Changes to an antibody Fv against a Bacteroides Hpt domain-containing protein

The target was an Hpt domain-containing protein from Bacteroides: MKEKLQTVGVKYDEVLKRFMGKEDFYLRMLKKFLDDKNYEGLKAAVAEKRWTDAFTFAHTVKGLCGNLGLDGILEYVAPLTDEVRSEPYDEEKIMDYMEQVARMYEETREVILSL

The starting heavy and light chains, each numbered sequentially, were: VH: EVQLVESGGGLIQPGGSLRLSCAASGLTSEDALMSWVRQAPGKGLEWVSVISDEETYGYADSVKGRFTISRDNSKNTLYLQMNSLRAEDTAVYYCARHDSDYQSWGQGTLVTVSS VL: DIQMTQSPSSLSASVGDRVTITCQASQDMLILLNWYQQKPGKAPKLLIYDDYKLATGVPSRFSGSGSGTDFTFTISSLQPEDIATYYCQQSAFKDWTFGQGTRLEIK

Modelled complex:
């Protein structure tokens, strides 16, 4: 569990303290993150250039990743959140960050499902 | 089955201190989460504190700085040290042991804070 | 702190009725929601854990559903022994919070 999660940027010992030191509790929360609708909302909002919605979803995904210690996703969703916060919108940067968020999300998903 | 028995409740003046104990019997695990939950007369349930088998614990805002949760695994006993008691702390105090699909609860001990 | 708001605060229903109680979290964050039954003078009893999973020994007429901020507890066919107060409870990290409770009575 620890070694696999570290491959996607999780600082395992640090984050586990937030979950009462309970690996099973952390795993249940990681699996619930995969069912959370904010990531799919973010993808759809960016694809449809709905920037106000994109900010709301990105900000929520950023918060969830911070709480779960998902630094691999956080590295890209944090600057994505900044780019969609307000005008002017740099659509090339937004699309590039969204692509990296999607890549890290899928890698993270595969790791979580393998646990 | 795990059985839990609370003790140490009673009448105390505001500003006083009291220590509650929760003795566990039956098959117990050092890594089970233990908690205190209180219920004022005629009111709903209020979480007070939770502890892991390590230095990981949490408190409700209403008791932070006044109450201290601890456990002694050699005696299978959970403690709640209550200092600077207030009238609002008057309640039945339950201890509970948490396994994911199962919980054990004591029958409670009454704490009355009154002049 | 996350606040949990239950609705309704009380209700009356007939034996055999479908009963629904809702619980809403004040923030959209990952939580695991439990449901409890408490009879007068007794300790609470866990019915549902992790949003929808039945606790050990709990009859299948009890169910839970929901996600995000909105959660629902259902009794599919109310029985006389189901007279109690019901509580939702979130467990996120180190911050555990109960709803205000819903008192259920039989007509």
């Amino acid at each position: 569990m620890k070694e696999k999660l570290q491959t996607v940027g999780v600082k395992y010992d640090e984050v586990l303290k937030r979950f009462m030191g309970k690996e099973d509790f952390y795993l249940r929360m990681l699996k619930k993150f995969l069912d959370d609708k904010n990531y799919e909302g973010l993808k759809a909002a960016v694809a449809e250039k709905r920037w106000t919605d994109a900010f709301t979803f990105a900000h929520t995904v950023k918060g969830l990743c911070g709480n779960l210690g998902l630094d691999g996703i956080l590295e890209y969703v944090a600057p994505l959140t900044d780019e969609v916060r307000s005008e002017p919108y740099d659509e090339e940067k937004i699309m590039d960050y969204m692509e990296q968020v999607a890549r890290m999300y899928e890698e993270t998903r595969e790791v979580i499902l393998s646990l | 089955e795990v059985q839990l028995v609370e003790s140490g409740g009673g009448l105390i003046q505001p500003g006083g201190s009291l220590r509650l104990s929760c003795a566990a019997s039956g098959l117990t695990s050092e890594d089970a989460l233990m908690s205190w939950v209180r219920q004022a007369p005629g009111k709903g349930l209020e979480w007070v504190s939770v502890i892991s088998d390590e230095e990981t614990y949490g408190y409700a805002d209403s008791v932070k700085g006044r109450f201290t949760i601890s456990r002694d695994n050699s005696k299978n006993t959970l403690y709640l040290q209550m200092n600077s008691l207030r009238a609002e702390d008057t309640a039945v105090y339950y201890c509970a042991r948490h396994d994911s699909d199962y919980q054990s609860w004591g029958q409670g001990t009454l704490v009355t804070v009154s002049s | 702190d996350i606040q949990m708001t239950q609705s309704p605060s009380s209700l009356s229903a007939s034996v055999g009725d479908r009963v629904t109680i809702t619980c809403q979290a004040s923030q959209d964050m990952l939580i695991l929601l439990n449901w409890y039954q408490q009879k007068p003078g007794k300790a609470p009893k866990l019915l549902i854990y992790d949003d929808y999973k039945l606790a050990t020994g709990v009859p299948s007429r009890f169910s839970g559903s929901g996600s995000g901020t909105d959660f629902t507890f259902t009794i599919s066919s109310l029985q006389p022994e189901d007279i109690a107060t019901y509580y939702c409870q979130q467990s996120a990290f180190k911050d555990w919070t109960f709803g205000q409770g819903t008192r259920l009575e039989i007509k």

All structures and binding outcomes here were predicted by computation, and none was measured in an assay.

1. The first mutant had phenylalanine in place of heavy Leu33, glutamate in place of light Asp28 and Asp51, and threonine in place of light Ile31. Leu33 had rested against target Met20 and Lys22, and Asp28 had hydrogen-bonded to target Asn38 near Asp36. Target Lys32 had made a salt bridge with Asp51 and a backbone hydrogen bond with Ile31. The combination hurt predicted binding. No reliable complex emerged, and no single change could be blamed.

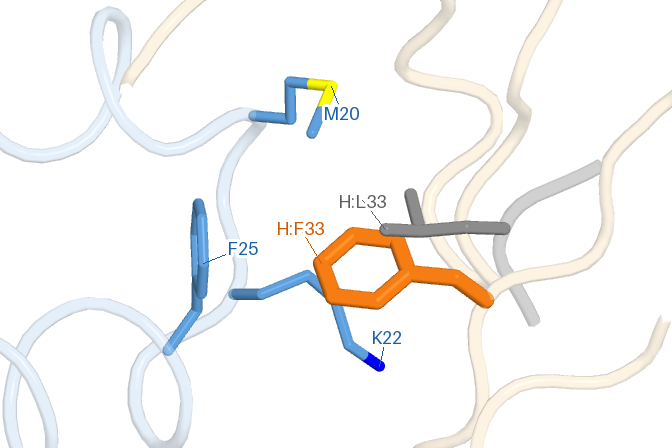
Phenylalanine (orange) in place of heavy Leu33 (gray), with target Met20, Lys22 and Phe25 (blue). Dashes in these pictures mark polar contacts in a single prediction; the text counts only contacts that most of the models share.

2. Here methionine in place of heavy Ser52 was examined. This CDR-H2 serine had nestled against Met20, in a target loop, and hydrogen-bonded to its backbone. Predicted binding was greatly diminished. The Fv found no convincing placement, probably because methionine lacks the hydroxyl and needs more room.

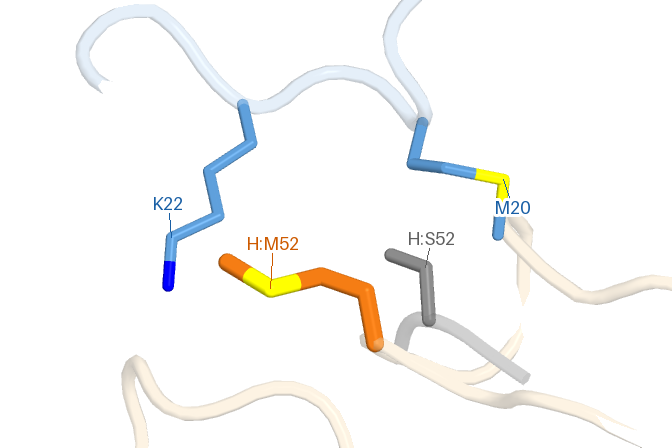
Methionine in place of heavy Ser52, with target Met20 and Lys22.

3. Next came histidine, leucine and glutamate in place of heavy Leu33, Ile51 and Thr56, with arginine in place of light Asp50. The heavy residues had all met target Met20, Ile51 only faintly, while Asp50 had paired with target Arg28. The running best remained by far the better predicted binder. The mutant's position was uncertain, and setting arginine opposite arginine was one plausible cause.

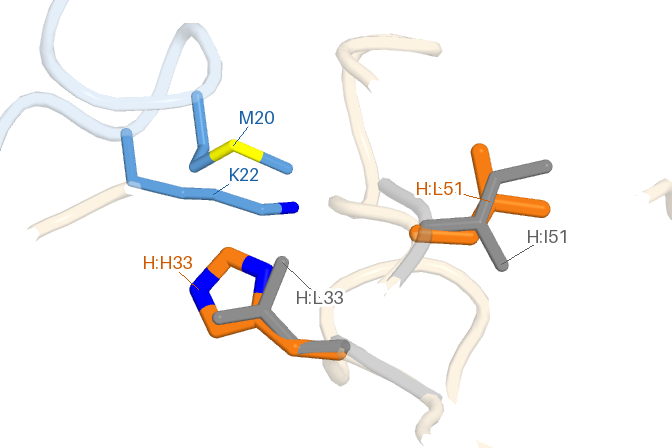
Histidine and leucine in place of heavy Leu33 and Ile51, overlaid on the earlier complex with target Met20 and Lys22.

4. This mutant had lysine and methionine in place of heavy Glu54 and Thr56, and valine and glycine in place of light Met29 and Ala92. Thr56 had leaned on target Met20 and light Met29 had grazed target Leu64, while the others had no lasting contact. The set helped predicted binding and became the running best. Met56 lay against target Met20 and Gly21, Lys54 brushed Gly21, Val29 still grazed Leu64, and Gly92 skimmed target Phe25 and Met29. Heavy Leu33 lost its contact with Met20. Broader coverage of the target loop may have helped, though no change was tested alone.

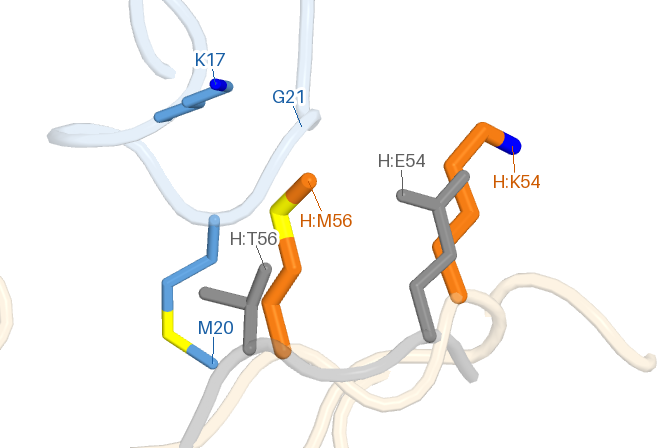
Methionine and lysine in place of heavy Thr56 and Glu54, with target Lys17, Met20 and Gly21.

5. Phenylalanine in place of heavy Tyr57 was examined with glutamine, isoleucine and tyrosine in place of light Leu30, Leu32 and Asp51. Tyr57 had grazed target Met20. Leu30 had sat against target Lys32, Phe33, Leu64 and Leu68, Leu32 against target Phe25, Arg28 and Met29, and Asp51 had paired with Lys32. Predicted binding fell sharply. No dependable structure resulted, perhaps because a polar group faced a greasy patch and a salt bridge was removed.

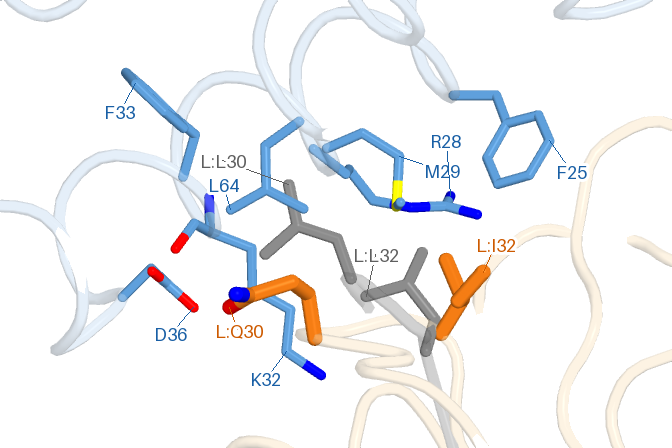
Glutamine and isoleucine in place of light Leu30 and Leu32, overlaid on the earlier complex with target Phe25, Met29, Phe33 and Leu64.

6. Glutamate went in place of light Ser91, a CDR-L3 residue that had just reached target Phe25. The mutant roughly matched the running best as a predicted binder and was not kept. Glu91 formed a salt bridge with target Arg28, and heavy Leu33 regained Met20. The bridge may have added little because light Asp50 already paired with that arginine.

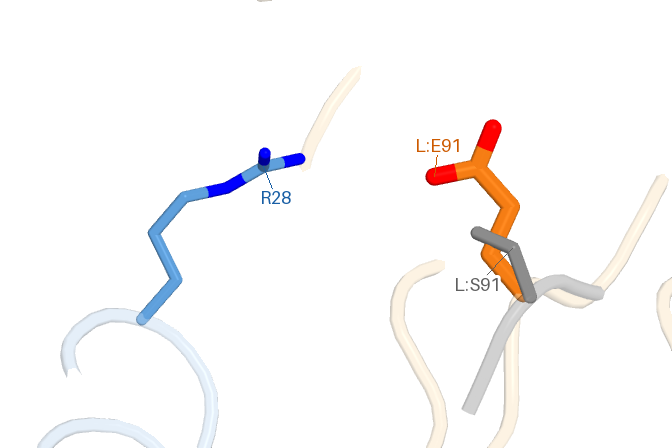
Glutamate in place of light Ser91, with target Arg28.

7. This mutant had tyrosine in place of heavy Val50, and arginine, serine and methionine in place of light Leu32, Asp51 and Lys94. Val50 had touched target Met20, Leu32 the helix around target Arg28, and Asp51 target Lys32, while Lys94 no longer had a regular partner. The changes badly hurt predicted binding. No clear arrangement emerged, possibly because positive charge was added and negative charge removed opposite a basic helix.

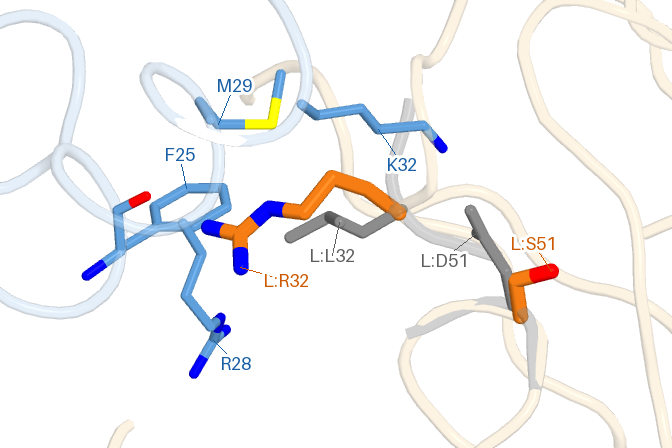
Arginine and serine in place of light Leu32 and Asp51, overlaid on the earlier complex with target Arg28 and Lys32.

8. Here valine and glycine in place of heavy Leu33 and Ser52 were examined, with leucine and glutamate in place of light Asp28 and Asp50. These positions had contacted target Lys22, Met20, Asn38 and Arg28, respectively. Predicted binding was much diminished. Without a trustworthy complex the cause stayed open, although losing the serine's hydrogen bond was a candidate.

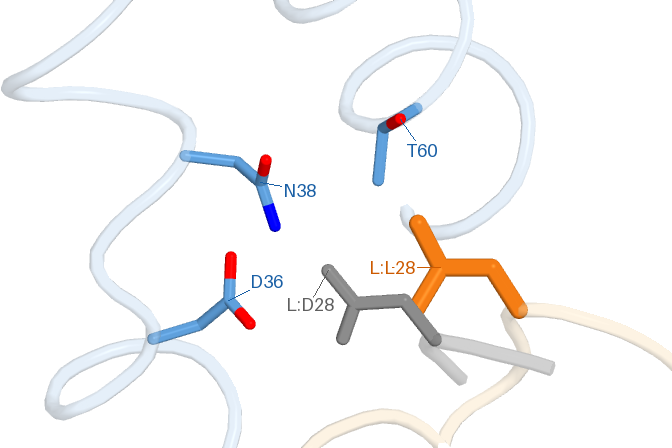
Leucine in place of light Asp28, with target Asp36, Asn38 and Thr60.

9. Aspartate went in place of heavy Ser52, which had bonded to the backbone of target Met20, and glutamate in place of light Asp51, the partner of target Lys32. The running best stayed far ahead in predicted binding. The mutant could not be placed reliably. Aspartate normally cannot donate a hydrogen bond as serine does, and glutamate may have been too long for the existing bridge.

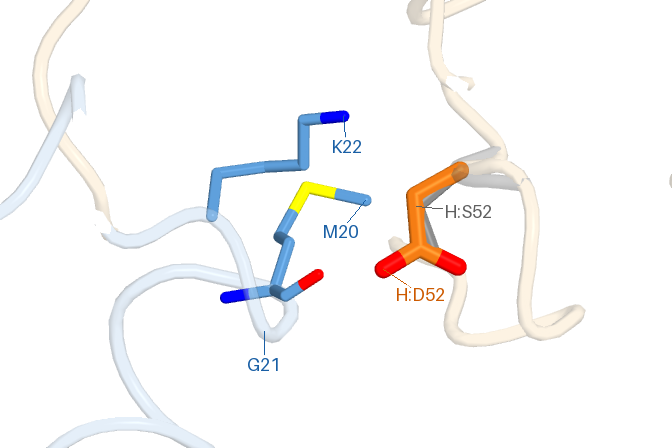
Aspartate in place of heavy Ser52, overlaid on the earlier complex with target Met20, Gly21 and Lys22.

10. Glutamine in place of light Asp51 altered only the CDR-L2 residue that had paired with target Lys32. It severely hurt predicted binding, leaving no credible complex. Glutamine is neutral and longer than aspartate. Since mutants carrying glutamate here had also fared poorly, reach may have mattered as well as charge.

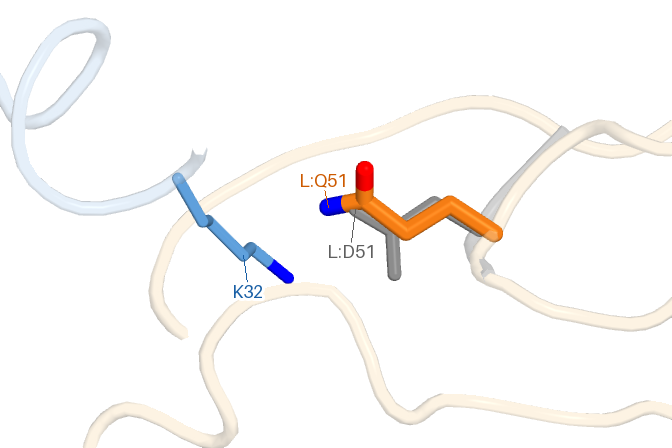
Glutamine in place of light Asp51, overlaid on the earlier complex with target Lys32.

11. Asparagine and glycine in place of heavy Gly58 and Ser100 were examined together. Gly58 had no persistent contact, and Ser100, in CDR-H3, had hydrogen-bonded to target Arg28. Predicted binding was enhanced, and this became the running best. Asn58 grazed target Met20, while Gly100 gave up the hydrogen bond. Heavy Leu33, Ser52 and Lys54 gained packing against target Met20, Lys22 and Gly21, respectively. The heavy chain may have settled more closely onto that loop, though neither change could be credited alone.

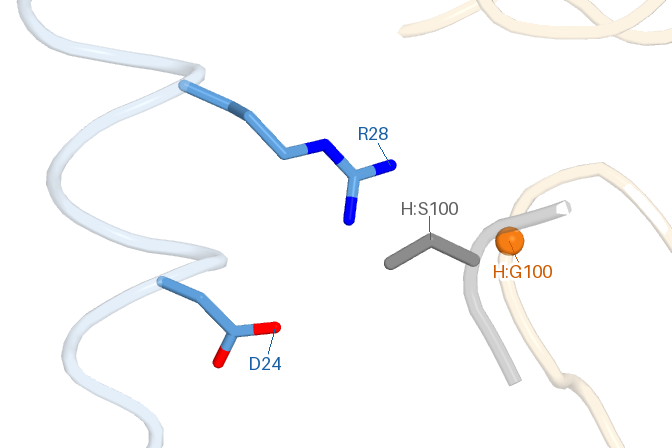
Glycine in place of heavy Ser100, with target Asp24 and Arg28.

12. Phenylalanine and lysine went in place of light Leu32 and Phe93. Leu32 had covered target Phe25, Arg28 and Met29, and Phe93 had lain against target Arg18, Phe19 and Asn67. The running best was much the stronger predicted binder. The mutant had no well-defined placement. A ring might have crowded position 32, or lysine might have lost the aromatic packing and repelled Arg18.

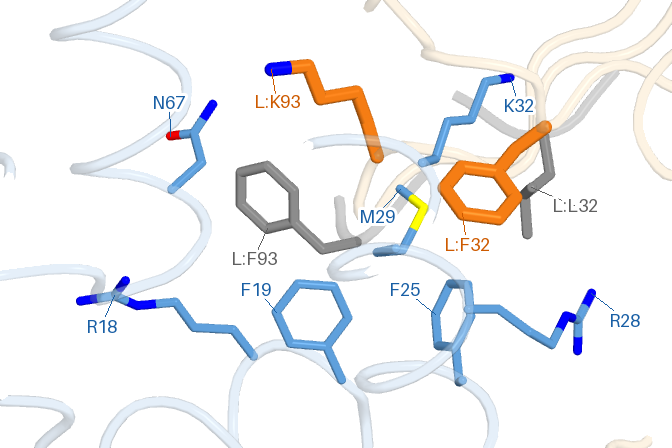
Phenylalanine and lysine in place of light Leu32 and Phe93, overlaid on the earlier complex with target Arg18, Phe19, Phe25 and Met29.

13. This mutant had tyrosine in place of heavy Asp31, and valine, tryptophan and leucine in place of light Ile31, Asp50 and Phe93. Asp31 and Ile31 had made backbone hydrogen bonds with target Lys22 and Lys32, respectively. Asp50 had paired with target Arg28, and Phe93 had packed around target Phe19. The set hurt predicted binding greatly. No firm structure emerged, and removing the salt bridge or the ring could have contributed.

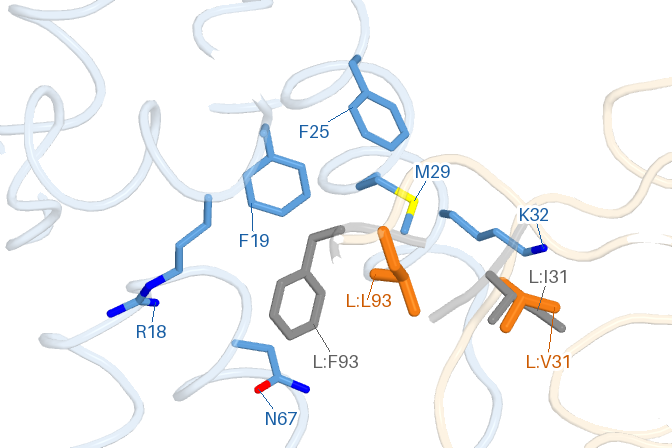
Leucine and valine in place of light Phe93 and Ile31, overlaid on the earlier complex with target Phe19, Lys32 and Asn67.

14. Here glycine, tryptophan and histidine in place of heavy Asp31, Leu33 and Ser52 were examined, with asparagine in place of light Gly92. The heavy residues had gripped target Met20 and Lys22 between them, and Gly92 had skimmed target Phe25 and Met29. Predicted binding dropped steeply. The complex was unresolved, perhaps because the new rings crowded the target loop.

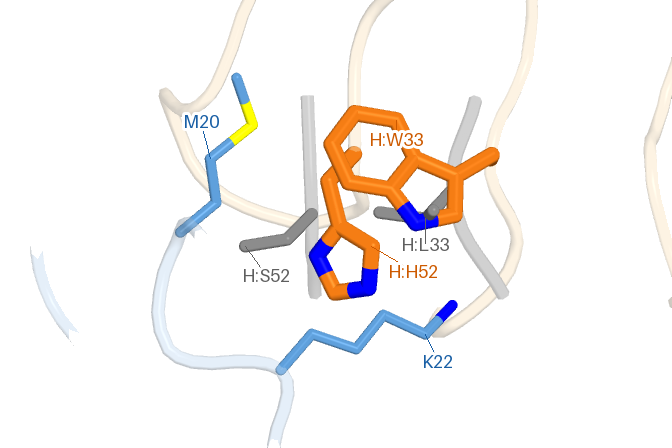
Histidine and tryptophan in place of heavy Ser52 and Leu33, with target Met20 and Lys22.

15. Glycine went in place of light Leu30, the CDR-L1 residue wedged against target Met29, Lys32, Phe33, Leu64 and Leu68. The running best remained far superior in predicted binding. The mutant found no convincing fit, probably because glycine left this largely hydrophobic patch between helices unfilled.

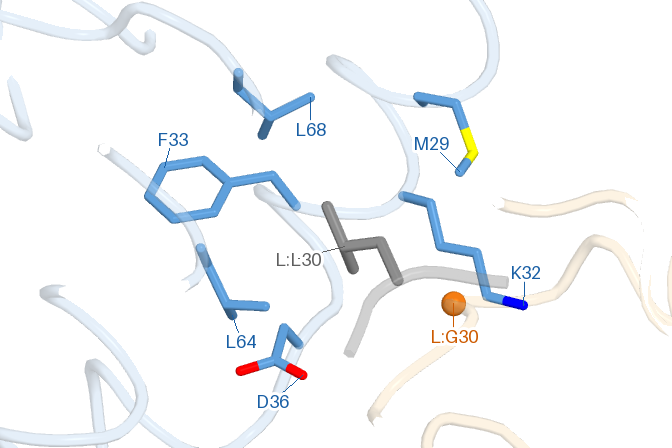
Glycine in place of light Leu30, overlaid on the earlier complex with target Met29, Phe33, Leu64 and Leu68.

16. Glycine in place of heavy Asp31 was tried alone, at the CDR-H1 position that had made a backbone hydrogen bond with target Lys22. It left predicted binding about the same and was not kept. Gly31 made the same bond, so the side chain appeared dispensable. This suggested that the loss in mutant 14 came from its other changes.

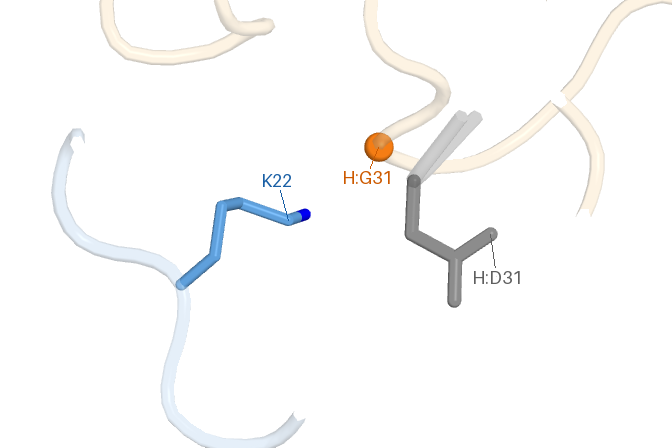
Glycine in place of heavy Asp31, with target Lys22.

17. Here aspartate in place of light Leu32 was examined, where leucine had covered target Phe25, Arg28 and Met29. Predicted binding was essentially unaffected, and the leucine stayed. Asp32 formed salt bridges with target Arg28 and Lys32, while heavy Ser52 and Lys54 lost their packing on target Lys22 and Gly21. Charge pairing apparently offset the lost packing.

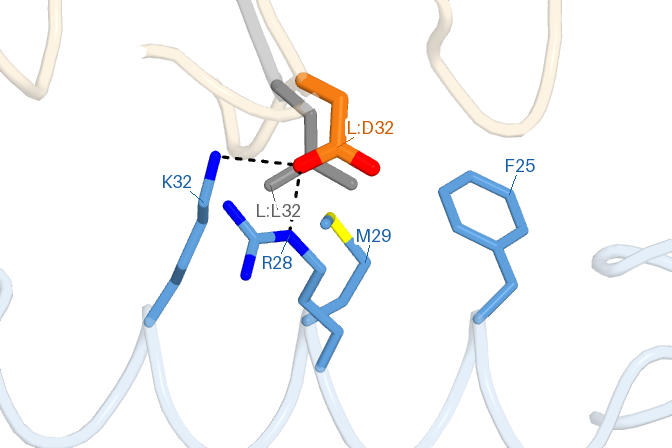
Aspartate in place of light Leu32, with target Phe25, Arg28, Met29 and Lys32.

18. Glutamate in place of light Ser91 returned, now alongside heavy Asn58 and Gly100. The serine had grazed target Phe25 and Met29. The mutant outperformed the running best in predicted binding and replaced it. Glu91 only brushed those residues and target Arg28, with no salt bridge, so the contacts did not explain the gain. The contrast with mutant 6 suggested that a change's value depended on its background.

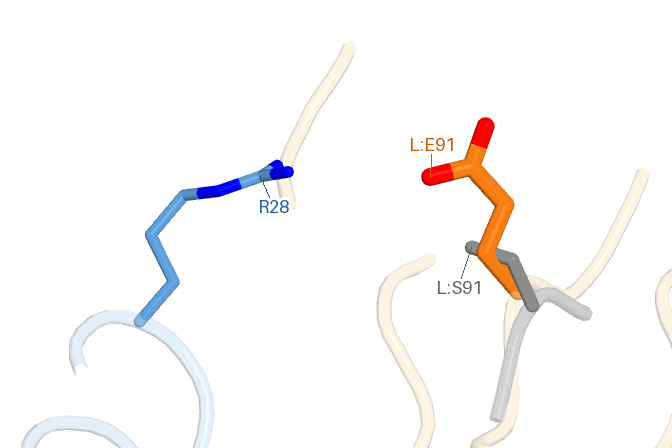
Glutamate in place of light Ser91, with target Arg28.

The best design overall was mutant 18, carrying heavy Lys54, Met56, Asn58 and Gly100 and light Val29, Glu91 and Gly92. It was predicted to bind far better than the start, with moderate confidence in its interface.

Its sequences were: VH: EVQLVESGGGLIQPGGSLRLSCAASGLTSEDALMSWVRQAPGKGLEWVSVISDKEMYNYADSVKGRFTISRDNSKNTLYLQMNSLRAEDTAVYYCARHDGDYQSWGQGTLVTVSS VL: DIQMTQSPSSLSASVGDRVTITCQASQDVLILLNWYQQKPGKAPKLLIYDDYKLATGVPSRFSGSGSGTDFTFTISSLQPEDIATYYCQQEGFKDWTFGQGTRLEIK

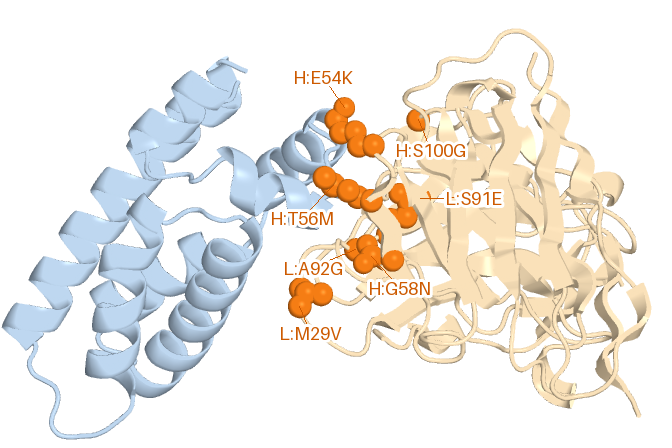
The final complex, with the target pale blue, the binder pale orange and changed side chains as orange spheres.

Against the target's basic helix, the predictions favored aspartates at light 50 and 51, paired with Arg28 and Lys32, and leucine at light 30 filling the patch around target Phe33, Leu64 and Leu68. Light 32 accepted leucine or aspartate, and glutamate at light 91 helped only in the later background. Light Phe93 supplied a ring against target Phe19, though it was never changed alone.

At the target's Met20 to Lys22 loop, the predictions favored a small hydrogen-bonding serine at heavy 52, surrounded by nonpolar heavy Leu33, Val50 and Met56, with heavy Asp53 pairing with Lys22. Heavy 31 seemed to need only its backbone. The clearest things to avoid were bulk at heavy 52, loss of the side chain at light 30 and a neutral replacement at light 51. Positive charge facing target Arg28 also looked unfavorable, although it was tested only in combinations.